# Designing a nanobody against a sulfur carrier protein

A surface that sets leucines and prolines beside a polar loop poses a chemical problem: a binder has to cover nonpolar side chains without leaving nearby backbone groups short of hydrogen-bond partners. Here that surface belongs to the molybdopterin synthase sulfur carrier subunit from Rhodospirillales, and the binder is a nanobody. All structures and binding outcomes below are computed estimates, and none has been measured.

Target sequence: MKVRVKLLSPAGDMPKGFDPFGEAEKDLATGATVADVIAQIELPKEESYTSLVNGQPVTPDDRAGHTLSDGDEITLLPAIQGG

Starting nanobody: QVQLQESGGGLVQAGGSLRLSCAASGSVSDVILDTWYRQAPGKQREWVATMILYEPIYYASSVEGRFTLSRDNAKNTVYLQMNSLKPEDTAVYYCNLMTRGADYWGQGTQVTVSS

Modelled complex:
């Protein structure tokens, strides 16, 4: 199945496989999860990211249980520190 | 410091409309994400709609085509226009505002749709 990943406001260089606008298409096995997609992406070590599937926030604890469908859009953006 | 206040809830008959407001008090800058959730009695909180900076607005399938999310930056206010309301839309509605520095929640506003 194919999903689209959009990486917003990255710190530094764009990861491999992303175009200059922060978009990538990923081929995944049927039944793949949000955690599986994130594991394929080399994100900066010093930041955690917030993840959304089709605009719906998916917390880190829910990522391994959130199964993706063909054509889903995953949005990643840097997590917020402190308050 | 920022506080969010939801308003615009109330009692309405099925097929009616309401506009919810989520107003931020104080200085709010660098808003990245506006999200609405709802929670009916005895049920888990359900995602409703999300506006991400520079992105299309996203809606849960149960409300798509009936609800519209918008923002007035001059007033630091987000609006959720709810049309063609159904009894199933009865819930407390919460807004969530995420900035680069913090994550803010309102206290909720009750929406009741009678048949």

Numbering is sequential along each chain and follows no antibody scheme. Substitutions are always in the binder, and each mutant is built from and compared with the working design, the best so far.

At the start, the binder's CDR1 residues Ile32 and Leu33 rest on target Leu77 and Leu52, respectively. Its framework Trp47 lies against target Gly55, Gln56 and Pro57, while CDR2 reaches from that loop to target Lys6 and Leu8.

## CDR2 and the edge of CDR3

Q: What is the expected effect of T50L/E55Y/T99F on binding?

A: It is expected to diminish binding. Leucine lacks the hydroxyl of binder Thr50, which hydrogen-bonds to the target's Gly55 backbone, and tyrosine cannot keep Glu55's salt bridge to target Lys6. The mutant has no reliable modelled pose, so neither loss is established as the cause.

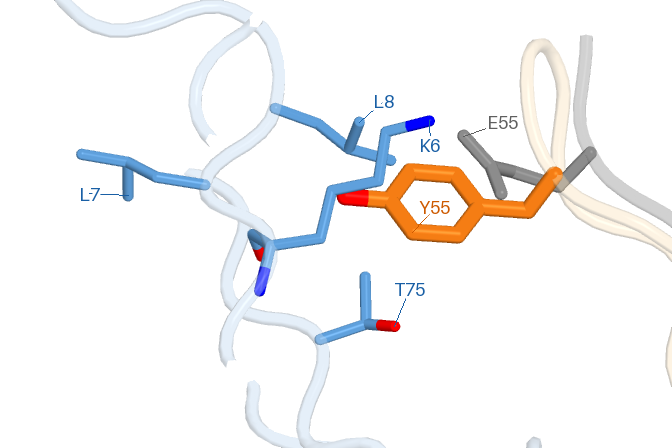
E55Y is overlaid on the earlier pose near target Lys6 and Leu8, with the old side chain gray, the new one orange and target residues blue. These views use one predicted model apiece and draw its polar contacts as dashes; the text counts only contacts that most of the models share.

Q: Would R100F make the nanobody bind any differently?

A: No, essentially no differently in the prediction. Binder Arg100 grazes target Ile80 and Gln81, whereas phenylalanine settles against target Pro10 and Pro78. Aromatic rings often suit prolines, but this brings no clear gain, and Arg100 stays.

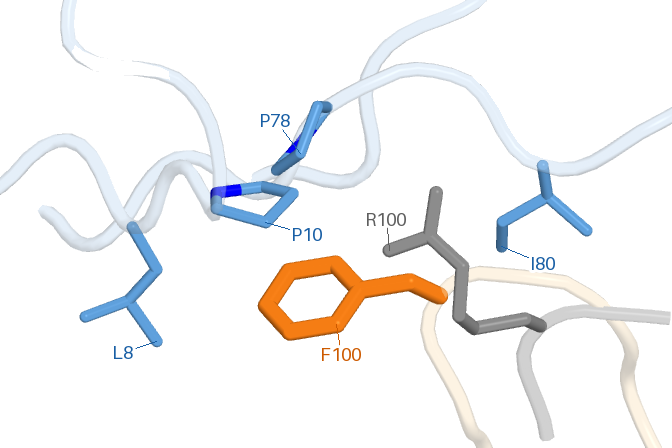
R100F is shown with target Pro10, Pro78 and Ile80.

Q: Does I32Y/Y58H/G101R strengthen the binder's hold?

A: No, predicted binding stays roughly where it was. Binder Tyr32 covers target Leu77 as isoleucine does. His58 trades tyrosine's hydrogen bond to target Glu73 for one to the Asn54 backbone, and binder Arg101 finds no lasting partner. The mutant is set aside.

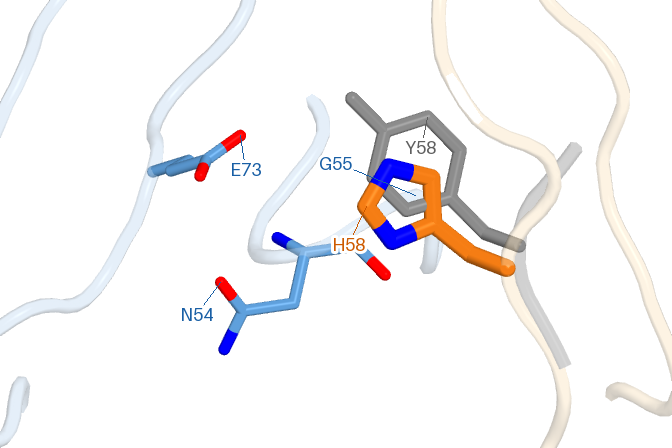
Y58H is shown with target Asn54, Gly55 and Glu73.

## CDR1 and the target's Asn54 loop

Q: How would binding shift if the binder took on L33Y?

A: It is predicted not to shift. Tyrosine keeps leucine's contact with target Leu52 and extends to target Thr50 and Pro57. Broader coverage alone seems insufficient here, and Leu33 stays.

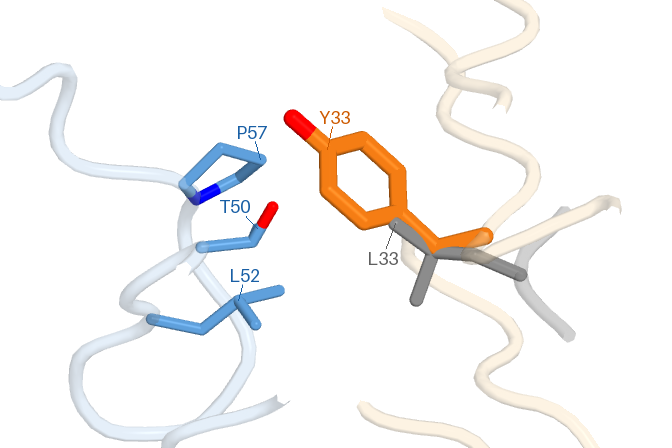
L33Y is shown with target Thr50, Leu52 and Pro57.

Q: What effect is expected from I32Y/Y58H/D103Q?

A: Essentially none is expected. Binder Tyr32 again meets target Leu77, and His58 again bonds to the target's Asn54 backbone. Binder Gln103 only brushes target Ile80, while Leu33 loses target Leu52. The starting sequence remains the working design.

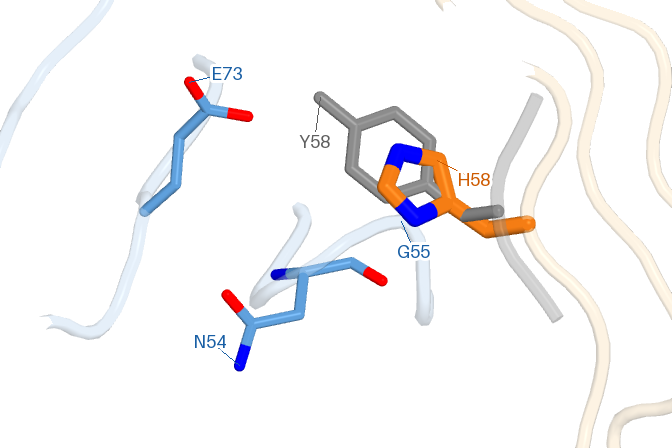
Y58H appears beside target Asn54, Gly55 and Glu73.

Q: Would T50Q/M98V/R100M bind any differently from the working design?

A: Yes, it is predicted to bind more weakly. Of the replaced residues, only binder Thr50 has a firm contact, its hydrogen bond to target Gly55. Glutamine may be too long to reproduce it, but without a dependable pose this is only an inference.

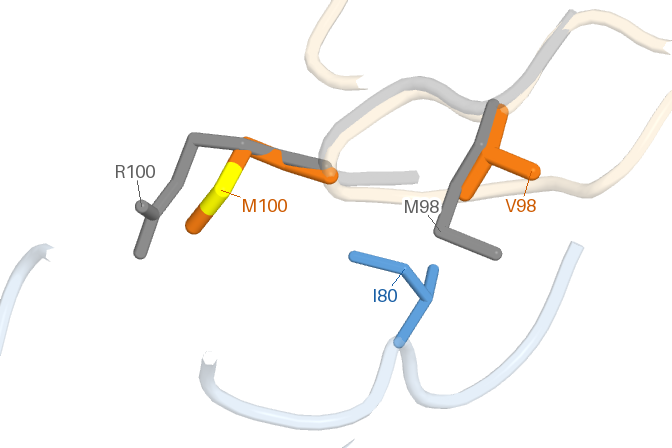
R100M and M98V are overlaid on the earlier pose near target Ile80.

Q: Does P56T/Y58H/M98T strengthen the hold on the target?

A: Yes, predicted binding strengthens, and this becomes the working design. Neither new threonine steadily touches the target, and binder His58 stays against target Asn54 and Gly55 without tyrosine's bond to Glu73. The pose shifts: binder Leu33 gains target Pro57, and binder Glu55 loses its packing and salt bridge with target Lys6. The new seating may explain the gain, but no single substitution can be credited.

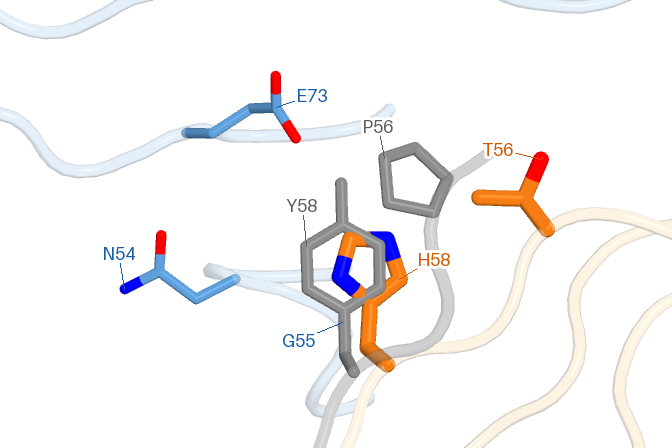
Y58H and P56T are shown with target Asn54, Gly55 and Glu73.

Q: How would binding shift with I32Y/G101R?

A: It is predicted to strengthen, and both substitutions carry forward. Binder Ile32 now only skims target Thr50 and Leu77, whereas Tyr32 lies against target Leu77 and Pro78 and hydrogen-bonds to the Pro78 backbone. Binder Arg101 merely brushes target Ile80. Tyrosine's ring and hydroxyl plausibly suit this patch, though its effect is not isolated. The pair brings no gain with Y58H on the starting sequence, so its value seems to depend on the background.

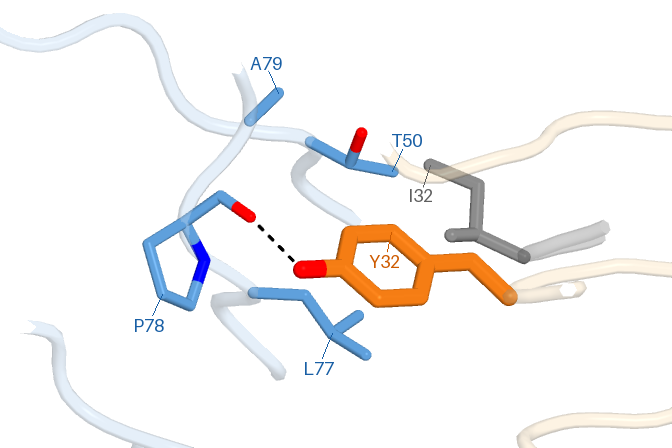
I32Y is shown with target Thr50, Leu77 and Pro78.

## CDR2 and the target's leucines

Q: What is the expected effect of T35S/H58Q/A102L?

A: It is expected to diminish binding greatly. In the working design, binder Thr35 rests on target Pro57, and His58 now hydrogen-bonds to the target's Asn54 backbone. Losing threonine's methyl group or histidine's ring could loosen this fit, but the mutant cannot be placed reliably enough to tell.

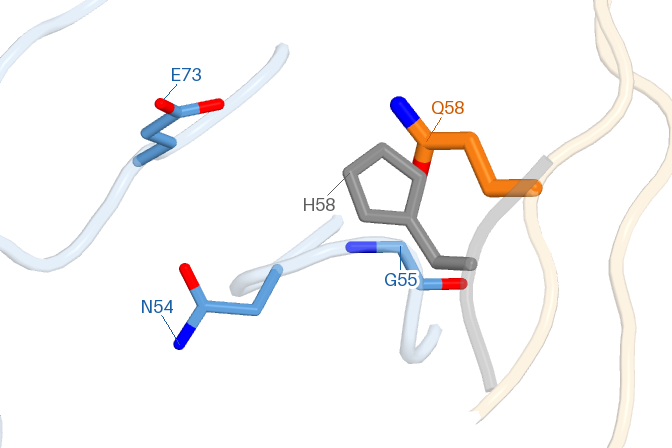
H58Q is shown with target Asn54, Gly55 and Glu73.

Q: Would L53F leave the nanobody binding any differently?

A: Yes, far more weakly in the prediction. Both side chains contact target Leu8 and Leu77, but with phenylalanine, binder Leu33 loses its contact with target Thr50. The larger, rigid ring may disturb the fit, although the contacts change too little to explain so large a drop.

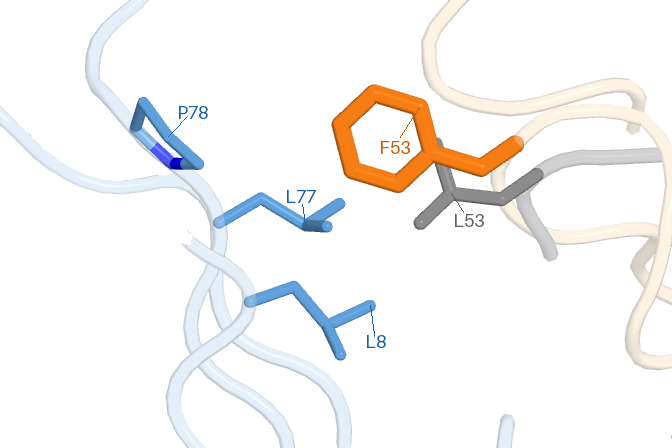
L53F is shown with target Leu8, Leu77 and Pro78.

Q: Does L53Y/H58Y/R100Y tighten the binder's hold?

A: No, predicted binding gets much weaker, and no trustworthy pose emerges. Tyrosines replace Leu53 at the target's leucines, His58 at its Asn54 loop, and Arg100, which now lies against target Ile80 and bonds to it backbone to backbone. Aromatic bulk at position 53 is again suspect, but any of these could contribute.

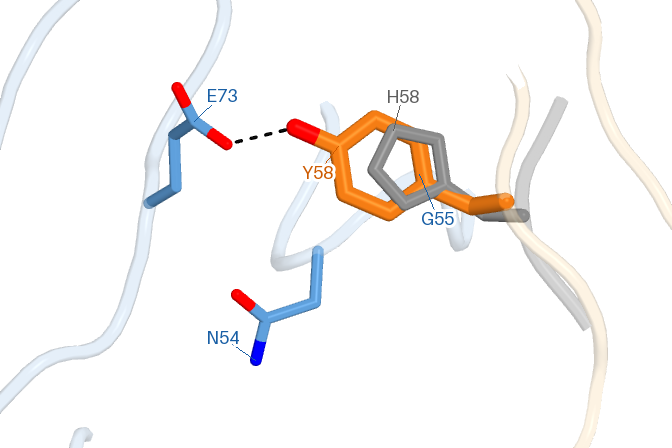
H58Y is shown with target Asn54, Gly55 and Glu73.

Q: How would binding shift with Y32I/T50N?

A: It is predicted to weaken sharply. Binder Tyr32 and Thr50 both hydrogen-bond to target backbone, at Pro78 and Gly55 respectively. Isoleucine has no hydroxyl, and asparagine places its polar atoms differently, so both bonds may suffer. The mutant's pose is too uncertain to confirm this.

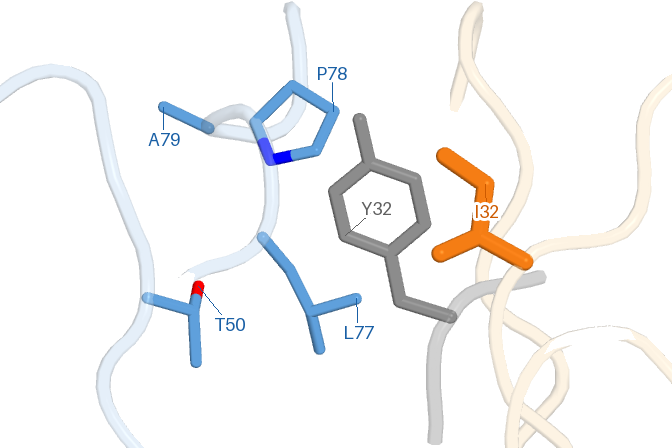
Y32I is shown with target Thr50, Leu77 and Pro78.

## CDR3 and the target's C-terminal stretch

Q: What effect is D103Q expected to have?

A: It is expected to enhance binding, and it joins the working design. Neither aspartate nor glutamine holds a steady target contact, and binder Leu33 loses target Thr50 and Pro57, so the contacts do not explain the gain. Removing a negative charge may affect CDR3's shape or longer-range electrostatics.

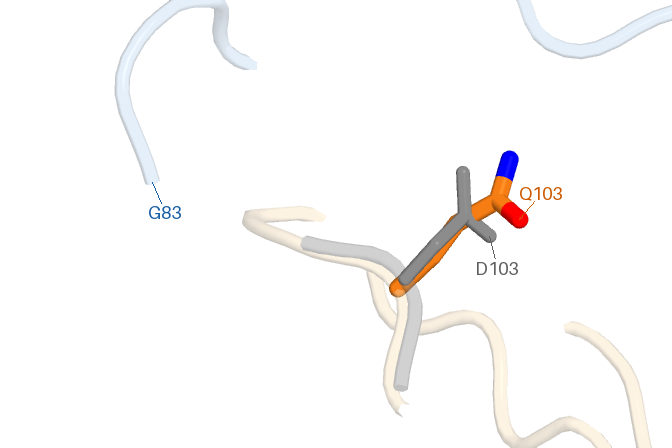
D103Q is shown with target Gly83.

Q: Would R100G/A102F bind any differently?

A: Yes, it is predicted to bind far more weakly. Binder Gly100 only grazes target Ala79 and Ile80, losing arginine's packing and backbone hydrogen bond, while position 102 still has no steady partner. Glycine can form backbone bonds, so the loss may reflect a looser or reshaped loop.

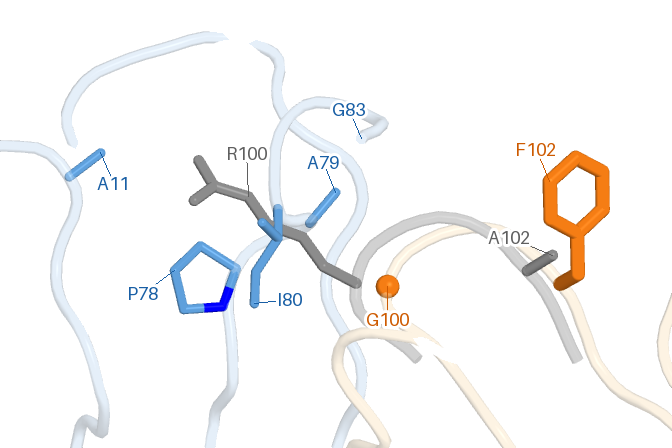
R100G and A102F are shown with target Pro78, Ala79 and Ile80.

Q: Does T50Y/A102Q strengthen the hold on the target?

A: No, computed binding gets far weaker. Binder Ala102 has no lasting contact to lose, whereas Thr50 bonds to the target's Gly55 backbone. Tyrosine may be too bulky there, though no reliable pose is available to test the idea.

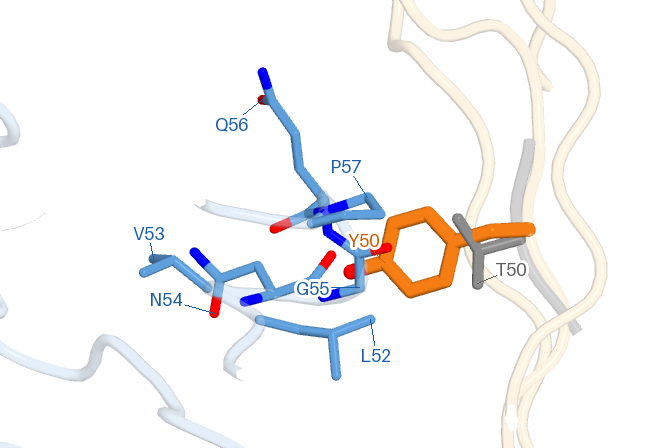
T50Y is overlaid on the earlier pose near target Leu52 through Pro57.

Q: How would binding shift with Y32I/R100Y/A102G?

A: It is predicted to weaken greatly. Binder Ile32 still touches target Leu77, and Tyr100 touches target Ile80, but the hydrogen bonds to the Pro78 and Ile80 backbone disappear, as does His58's bond to target Asn54. Binder Gly102 makes no steady contact. The remaining packing apparently cannot compensate.

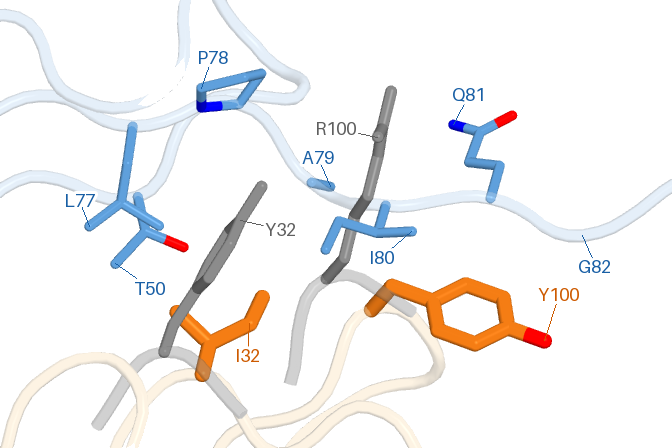
R100Y and Y32I are shown with target Leu77, Pro78 and Ile80.

Q: What is the expected effect of Y32I/H58Y/R100Y?

A: It is expected to diminish binding severely. Binder Ile32 moves to target Thr50, Tyr100 moves to target Ala79, and Tyr58 regains its hydrogen bond to target Glu73. Each position loses its bond to target backbone, which the Glu73 bond seems unable to offset.

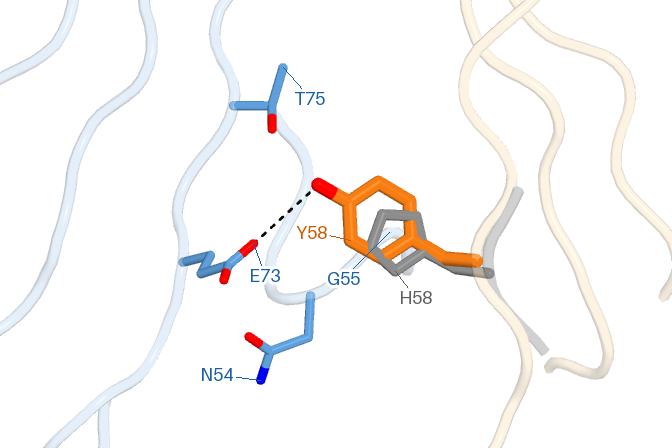
H58Y appears beside target Asn54, Gly55, Glu73 and Thr75.

Q: Would Y32I/R100Y/R101S bind any differently from the working design?

A: Yes, far more weakly by prediction. Binder Ile32 hardly reaches target Thr50, Tyr100 covers target Ala79 and Ile80 without the backbone bond, and Ser101 loses arginine's light touch on target Ile80. Binder Trp47 also loses target Pro57, and His58 its bond to target Asn54, suggesting a disturbance across the interface.

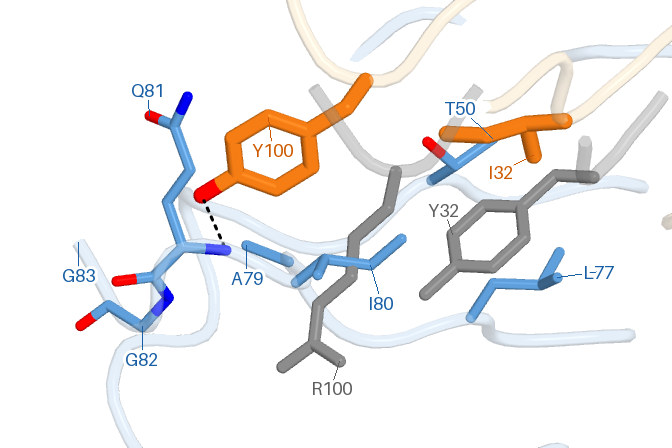
R100Y and Y32I appear with target Thr50, Ala79 and Ile80.

## The whole interface

The best design carries I32Y/P56T/Y58H/M98T/G101R/D103Q. It is predicted to bind far better than the start, with moderate confidence in its modelled interface.

Final sequence: QVQLQESGGGLVQAGGSLRLSCAASGSVSDVYLDTWYRQAPGKQREWVATMILYETIHYASSVEGRFTLSRDNAKNTVYLQMNSLKPEDTAVYYCNLTTRRAQYWGQGTQVTVSS

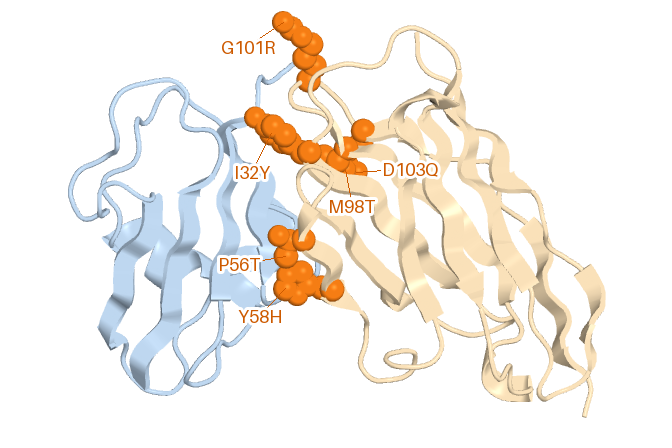
The final complex shows the target in pale blue and the binder in pale orange, with side chains that differ from the start as orange spheres.

The predictions favor a binder that combines nonpolar packing with hydrogen bonds to the target's backbone. Binder Tyr32, Thr50, His58 and Arg100 bond to target Pro78, Gly55, Asn54 and Ile80, respectively. This suggests a hydroxyl-bearing ring at 32, a small polar side chain at 50, a compact polar ring at 58 and, at 100, a long side chain that packs while the backbones pair. These preferences come mostly from combined substitutions.

The packing comes from aliphatic binder residues, Leu33 and Ile52 on target Leu52 and Leu53 on target Leu8 and Leu77, together with binder Thr35 and Trp47 around target Pro57. Neutral glutamine is favored over aspartate at binder position 103 despite making no steady contact, and the salt bridge to target Lys6 appears dispensable.

The predictions disfavor an aromatic ring at binder position 53 and every mutant that replaces binder Thr50. Once Tyr32, His58 and Arg100 have formed their bonds to the target's backbone, the predictions favor keeping them.